Scientist: Which surface of the target does this nanobody cover?

Colleague: It covers the N-terminal strand, a neighboring helix and nearby loops of a STAS domain-containing protein from Methylocystaceae. All structures and binding effects here are computed from a predicted interface, not measured.

Scientist: The target sequence is: MITVRLPEILDIRAASPLAAELLHARGNPLTIDASDVAKVGTQCIQVLLSAHATWTADGLPLNVAHPSETLLDALETLGIPFTKISEQESAK

The starting nanobody is: QVQLVESGGGVVQPGRSLRLSCAASGFLSNVSLDGWYRQAPGKQRELVASIEIETGETNYADSVKGRFTISRDNSKNTMYLQMNSLKPEDTAVYYCATESKKGGIRSEYWGQGTQVTVSS

This is the structural model for those sequences.
């Protein structure tokens, strides 16, 4: 089990470090703790989308836990359902 | 692709010693904290020992102070737990964990655990 905790500021400068840490975690079940996210940019959302696709292709779970309101608002603004970044499905 | 693998567990009599090892398969940069945790049946996982990599500062649970020593060999990317004067209450599954920090991102890696049983 691996847990990755996202920082408060997920702007363009965080995209490369985030991608690197997720690459190190690849091959393992993963939980991403998003409780602290207070700013998020499109490039970090793209990294999260790519990570979920990668874990799905690997047949391993990736779950985003405790998503902050800021992260949820950003996904809604972009028209991205939460299930595109997290294994856990929403109830209908 | 980093995984932690524990070794060195086993069954021992009270008063004996064991040395646990935890090796990372693959390279993990920016390691900030190493730790050993344990979980006895029916109990929550608890911190046993930790070591801050930059400072060398160690922290131990009160129940193991003076008996257990955590250490790290940076050249081998391996951490150790020396467990002396073992007691039956030390019986548990022992997990190694490591924390990496880079660019404000904190990652925690956990091994699958190794069983330590202390019994007469």
């Amino acid at each position: 089990m691996i847990t990755v905790r996202l920082p408060e500021i997920l702007d363009i400068r965080a995209a490369s470090p985030l991608a690197a840490e997720l690459l190190h975690a690849r091959g393992n079940p993963l939980t991403i703790d998003a409780s602290d996210v207070a700013k998020v940019g499109t490039q970090c959302i793209q990294v999260l989308l790519s990570a979920h696709a990668t874990w799905t292709a690997d047949g391993l779970p990736l779950n985003v836990a405790h998503p902050s309101e800021t992260l949820l608002d950003a996904l809604e603004t972009l028209g991205i359902p939460f299930t595109k970044i997290s294994e856990q499905e929403s109830a209908k | 692709q980093v995984q932690l693998v524990e070794s060195g567990g086993g069954v021992v009599q009270p008063g004996r010693s064991l040395r646990l090892s935890c090796a990372a398969s693959g390279f993990l940069s920016n390691v900030s904290l190493d730790g050993w945790y344990r979980q006895a049946p029916g109990k929550q996982r608890e911190l046993v020992a930790s070591i801050e990599i930059e400072t060398g500062e160690t922290n131990y649970a009160d129940s193991v102070k003076g008996r257990f020593t955590i250490s790290r060999d940076n050249s081998k990317n391996t951490m150790y737990l020396q467990m002396n004067s073992l007691k039956p209450e030390d019986t548990a599954v022992y997990y190694c964990a490591t924390e990496s920090k880079k660019g404000g991102i904190r990652s925690e890696y956990w091994g699958q655990g190794t069983q330590v049983t202390v019994s007469s």

Numbering is sequential along each chain. What do the binder mutations S100H and S107V do?

Colleague: Both CDR3 serines hydrogen-bond to target E21. The pair is predicted to weaken binding. H100 keeps its bond, while V107 only packs against target V4 and E21, and binder V2 loses a backbone bond to target H24. The missing hydroxyl at 107 may matter, but neither mutation is isolated.

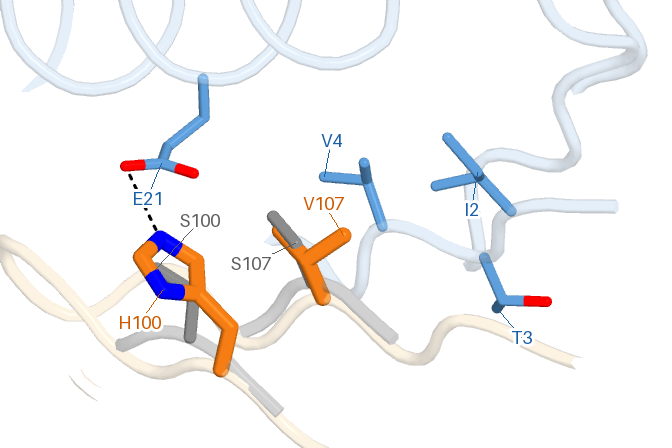
S100H and S107V near target V4 and E21, with old side chains gray, new ones orange and target residues blue. Only one of the repeated predictions is pictured each time, with dashes for its possible hydrogen bonds; the description keeps to bonds found in a majority of the models.

Scientist: What about I105N?

Colleague: I105, in CDR3, nestles against target P7, P17, L18 and E21. The mutation is computed to be strongly unfavorable. No reliable pose emerges, perhaps because a polar amide suits this largely hydrophobic patch poorly.

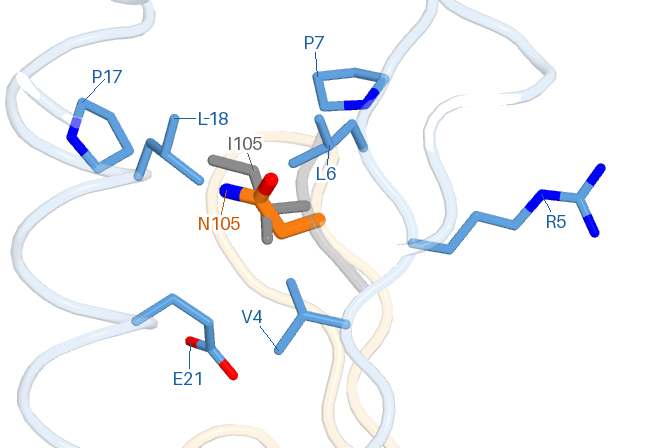
I105N beside target P7, P17, L18 and E21.

Scientist: And K102R with S107T?

Colleague: In CDR3, K102 rests against target E21 and S107 hydrogen-bonds to it. This variant is predicted to strengthen binding and becomes the running best. R102 forms a salt bridge with E21 and also touches target P17 and A20. T107 keeps the hydrogen bond and reaches target V4, plausibly through its added methyl. Either mutation could be responsible. At target H24, a hydrogen bond from binder S29 appears and the one from V2 goes.

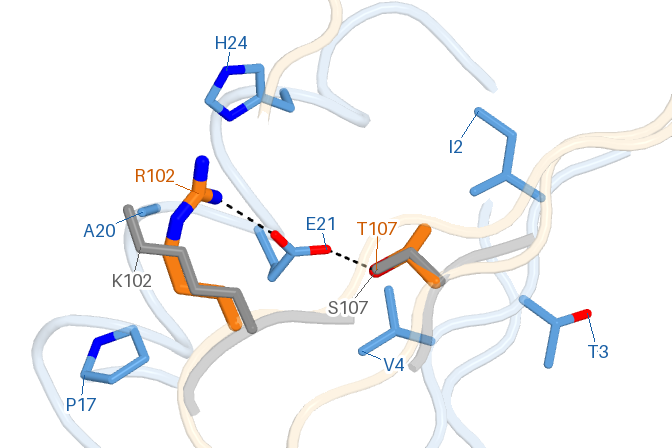
K102R and S107T with target V4, P17, A20 and E21.

Scientist: From there, what do G104V and E108K do?

Colleague: Within CDR3, G104 grazes target R5 and P7, and E108 pairs backbones with target T3. Together they are predicted to weaken binding greatly. V104 contacts P7 and K108 keeps the pairing, but binder V2 and S29 lose their bonds to target N28 and H24. The loop may need glycine's flexibility, though the charge reversal could also contribute.

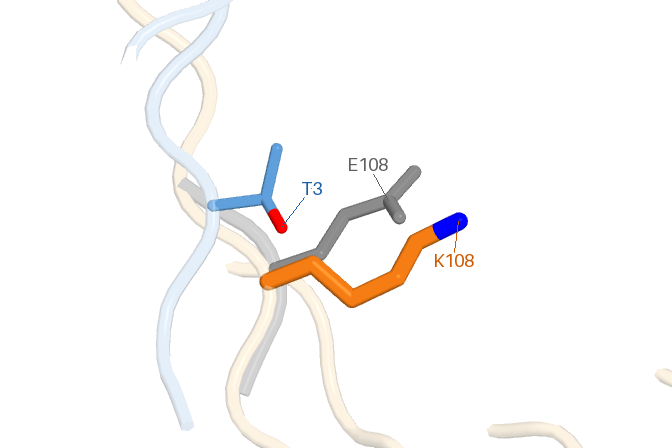
E108K beside target T3.

Scientist: How does F27Y fare?

Colleague: F27, in CDR1, only brushes target H24. Predicted binding is about unchanged, so the running best stays. Y27 makes no consistent contact, which may leave its hydroxyl little to do.

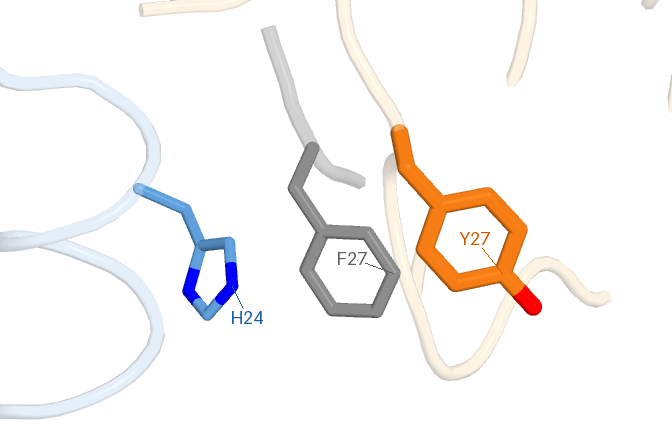
F27Y near target H24.

Scientist: What about S100P with T107H?

Colleague: Both original residues hydrogen-bond to target E21, and T107 also touches target V4. The combination is computed to be highly unfavorable, with no dependable pose. Proline might distort the loop, or histidine might crowd the space threonine fills.

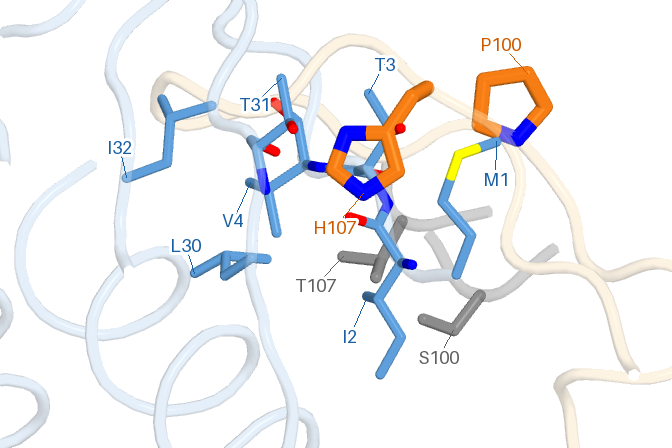
S100P and T107H laid onto the earlier pose, near target I2, T3 and V4.

Scientist: And N30G with G104K?

Colleague: N30, in CDR1, has no stable target contact, while G104 skims target R5 and P7. This variant is predicted to weaken binding. K104 lies against P7, G30 stays unengaged, and binder S29 loses its bond to target H24. Replacing G104 may again strain the loop, although that mutation is not isolated.

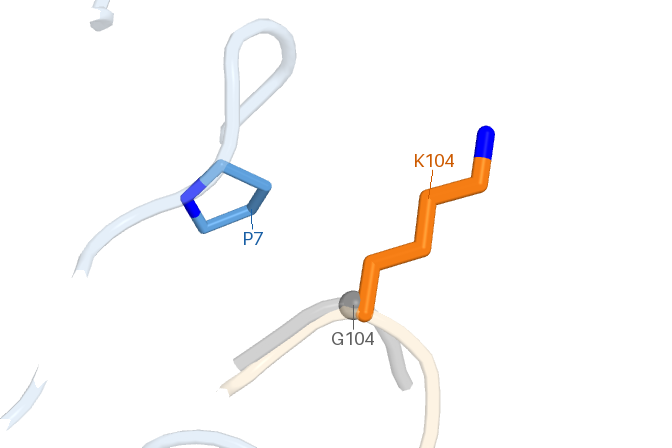
G104K beside target P7.

Scientist: What does S29Y do?

Colleague: S29, in CDR1, hydrogen-bonds to target H24. The swap is computed to be unfavorable. Tyrosine hardly touches H24, probably because its hydroxyl sits too far out to stand in for serine's.

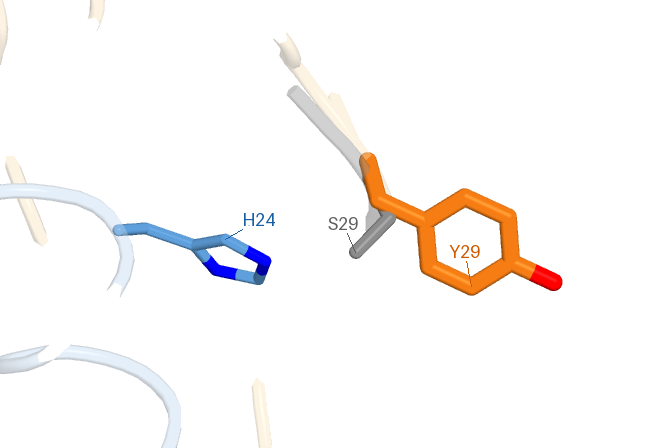
S29Y near target H24.

Scientist: How about R102E with G104R?

Colleague: R102 bridges to target E21 and touches P17 and A20, while G104 lies at the edge of target R5 and P7. These mutations are predicted to weaken binding sharply, and no trustworthy pose results. Repulsion between E102 and E21 is a plausible cause, as is losing the glycine.

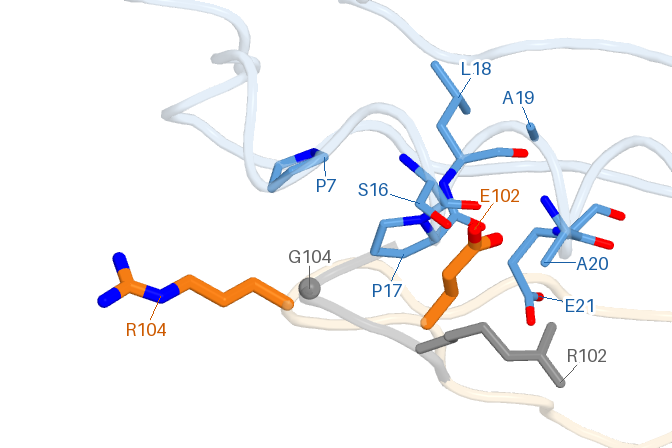
R102E and G104R laid onto the earlier pose, near target P7, P17, A20 and E21.

Scientist: What does I105N do in the present running best?

Colleague: I105 still sits against target P7, P17, L18 and E21. Here too, the mutation is computed to be very unfavorable. N105 retains only E21. Binder R102 trades target P17 for H24, and binder S29 and S100 lose their hydrogen bonds. This suggests that isoleucine anchors the loop.

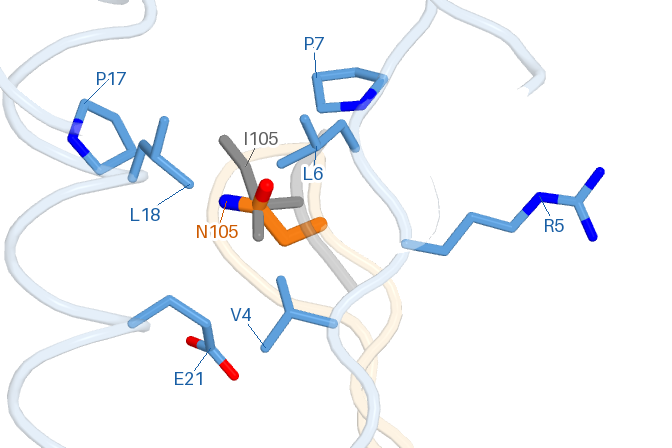
I105N among target P7, P17, L18 and E21.

Scientist: And R106Y?

Colleague: R106, in CDR3, pairs its backbone with that of target R5. Tyrosine is predicted to weaken binding substantially, leaving no convincing pose. A backbone contact doesn't explain why the side chain matters so much.

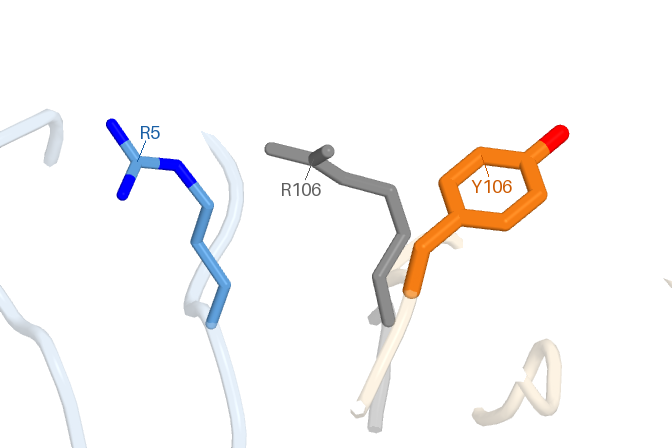
R106Y laid onto the earlier pose, beside target R5.

Scientist: What about E108T?

Colleague: E108 makes a backbone hydrogen bond with target T3. The mutation is computed to be favorable and joins the running best. T108 keeps that bond, binder W110 gains one to T3, and R102 reaches target H24, although binder Q1, V2 and S29 each lose a contact. Threonine favors extended strands, so it may steady the pairing.

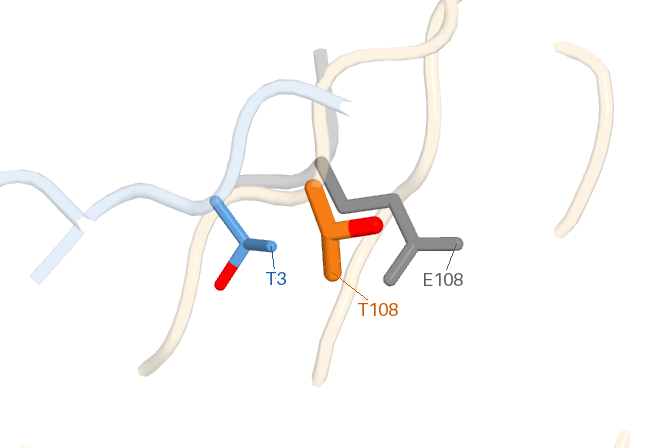
E108T beside target T3.

Scientist: How does K101L fare?

Colleague: K101 is in CDR3 but has no lasting target contact. The effect is computed to be roughly neutral, and lysine stays. Leucine makes no stable contact either, which may explain this, though binder R106 no longer sits near the like charge of target R5.

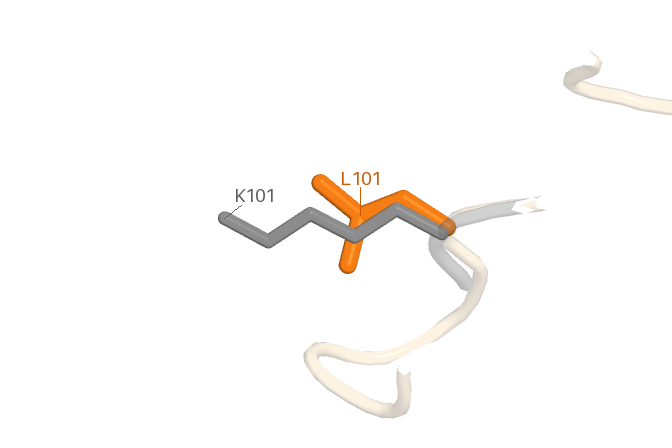
K101L, with no target residue close enough to draw.

Scientist: And R106Y together with T108S?

Colleague: R106 and T108 pair backbones with target R5 and T3, and R106 also leans on R5 despite their shared charge. This variant is predicted to weaken binding greatly. The binder adopts a different pose, with Y106 against target K39 and V40, S108 against target I12, and both bonded to target T42. Tyrosine is the likelier cause, given its earlier result alone.

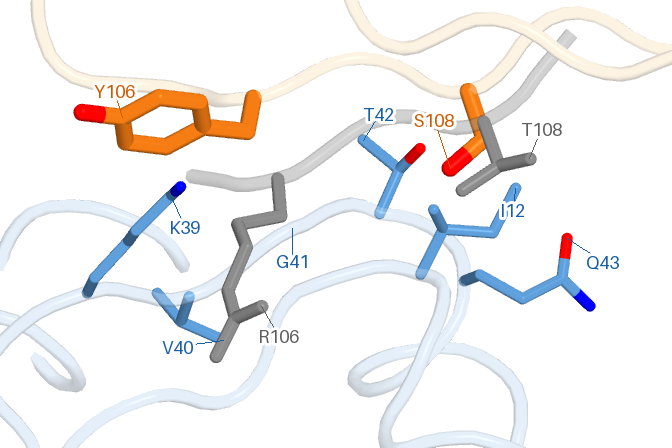
R106Y and T108S near target I12, K39, V40 and T42, with the old binder laid onto the new pose.

Scientist: What do I53T and S100T do?

Colleague: I53, in CDR2, has no consistent target contact, and S100 by now only grazes target E21. The pair is predicted to strengthen binding, and both are carried forward. T53 remains unengaged and T100 still just brushes E21, so the contacts don't explain the gain.

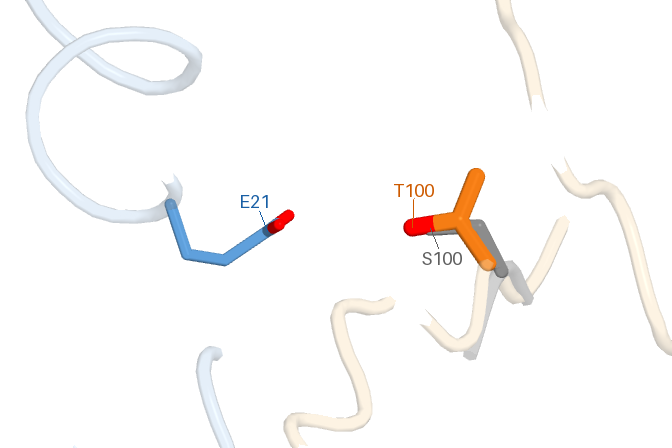
S100T near target E21.

Scientist: What about G103W with R106D?

Colleague: G103, in CDR3, lightly touches target P17, and R106 pairs with target R5, close to its positive charge. The variant is computed to be strongly unfavorable. W103 presses on P17 and D106 keeps the backbone bond, but binder R102, I105 and T107 lose packing against target H24, P17 and E21, respectively. Tryptophan may displace the loop, or losing arginine may cost more than relieving the repulsion gains.

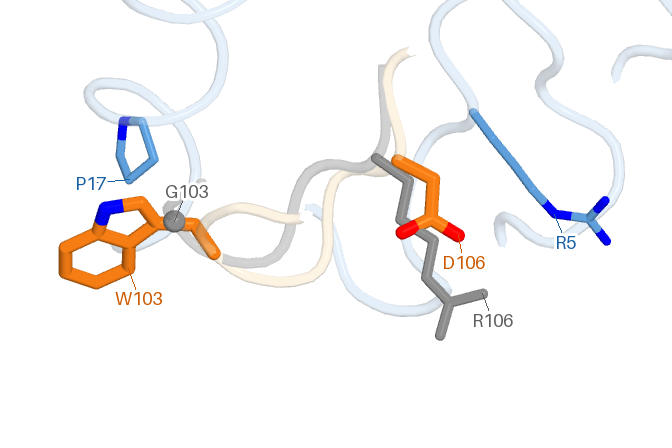
G103W and R106D with target P17 and R5.

Scientist: And R106G with Y109H?

Colleague: R106 pairs with target R5, and Y109, also in CDR3, rests on target I2. These mutations are predicted to weaken binding. Both contacts persist, but binder T107 loses its packing against target E21. Glycine may loosen the strand, though histidine could share the responsibility.

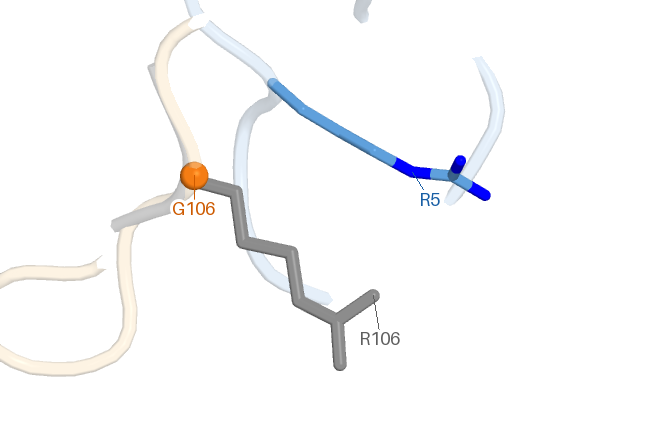
R106G beside target R5.

Scientist: Which design is best overall?

Colleague: The one carrying I53T, S100T, K102R, S107T and E108T. It is computed to be far more favorable than the start, with a confidently predicted interface.

Its sequence is: QVQLVESGGGVVQPGRSLRLSCAASGFLSNVSLDGWYRQAPGKQRELVASIETETGETNYADSVKGRFTISRDNSKNTMYLQMNSLKPEDTAVYYCATETKRGGIRTTYWGQGTQVTVSS

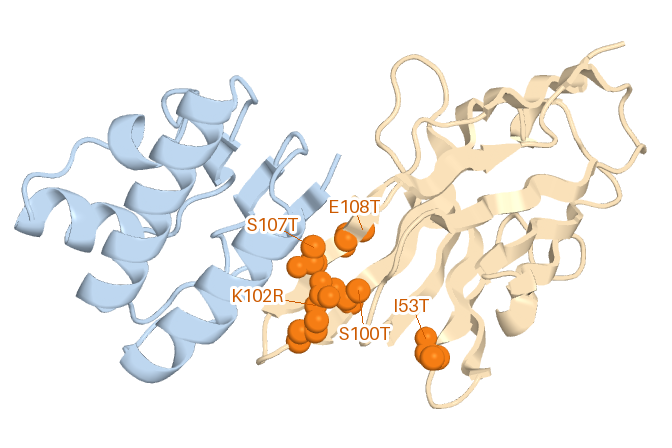
The final complex, with the target pale blue, the binder pale orange and side chains that differ from the start as orange spheres.

Scientist: So what does this target want from a binder?

Colleague: The predictions favor a strand in which binder positions 106, 108 and 110 pair backbones with target R5, T3 and M1, with arginine at 106 and threonine at 108. They favor hydrophobic isoleucine at 105 against target P7, P17 and L18, and the best design keeps Y109 on target I2. Around target E21, they favor arginine at 102 for a salt bridge together with threonine at 107 for a hydrogen bond and packing.

They disfavor polar asparagine at 105 and tyrosine at 106 or 29. On evidence from paired mutations only, they also argue against an acid at 102, proline at 100, losing the hydroxyl at 107, and larger residues in place of the glycines at 103 and 104.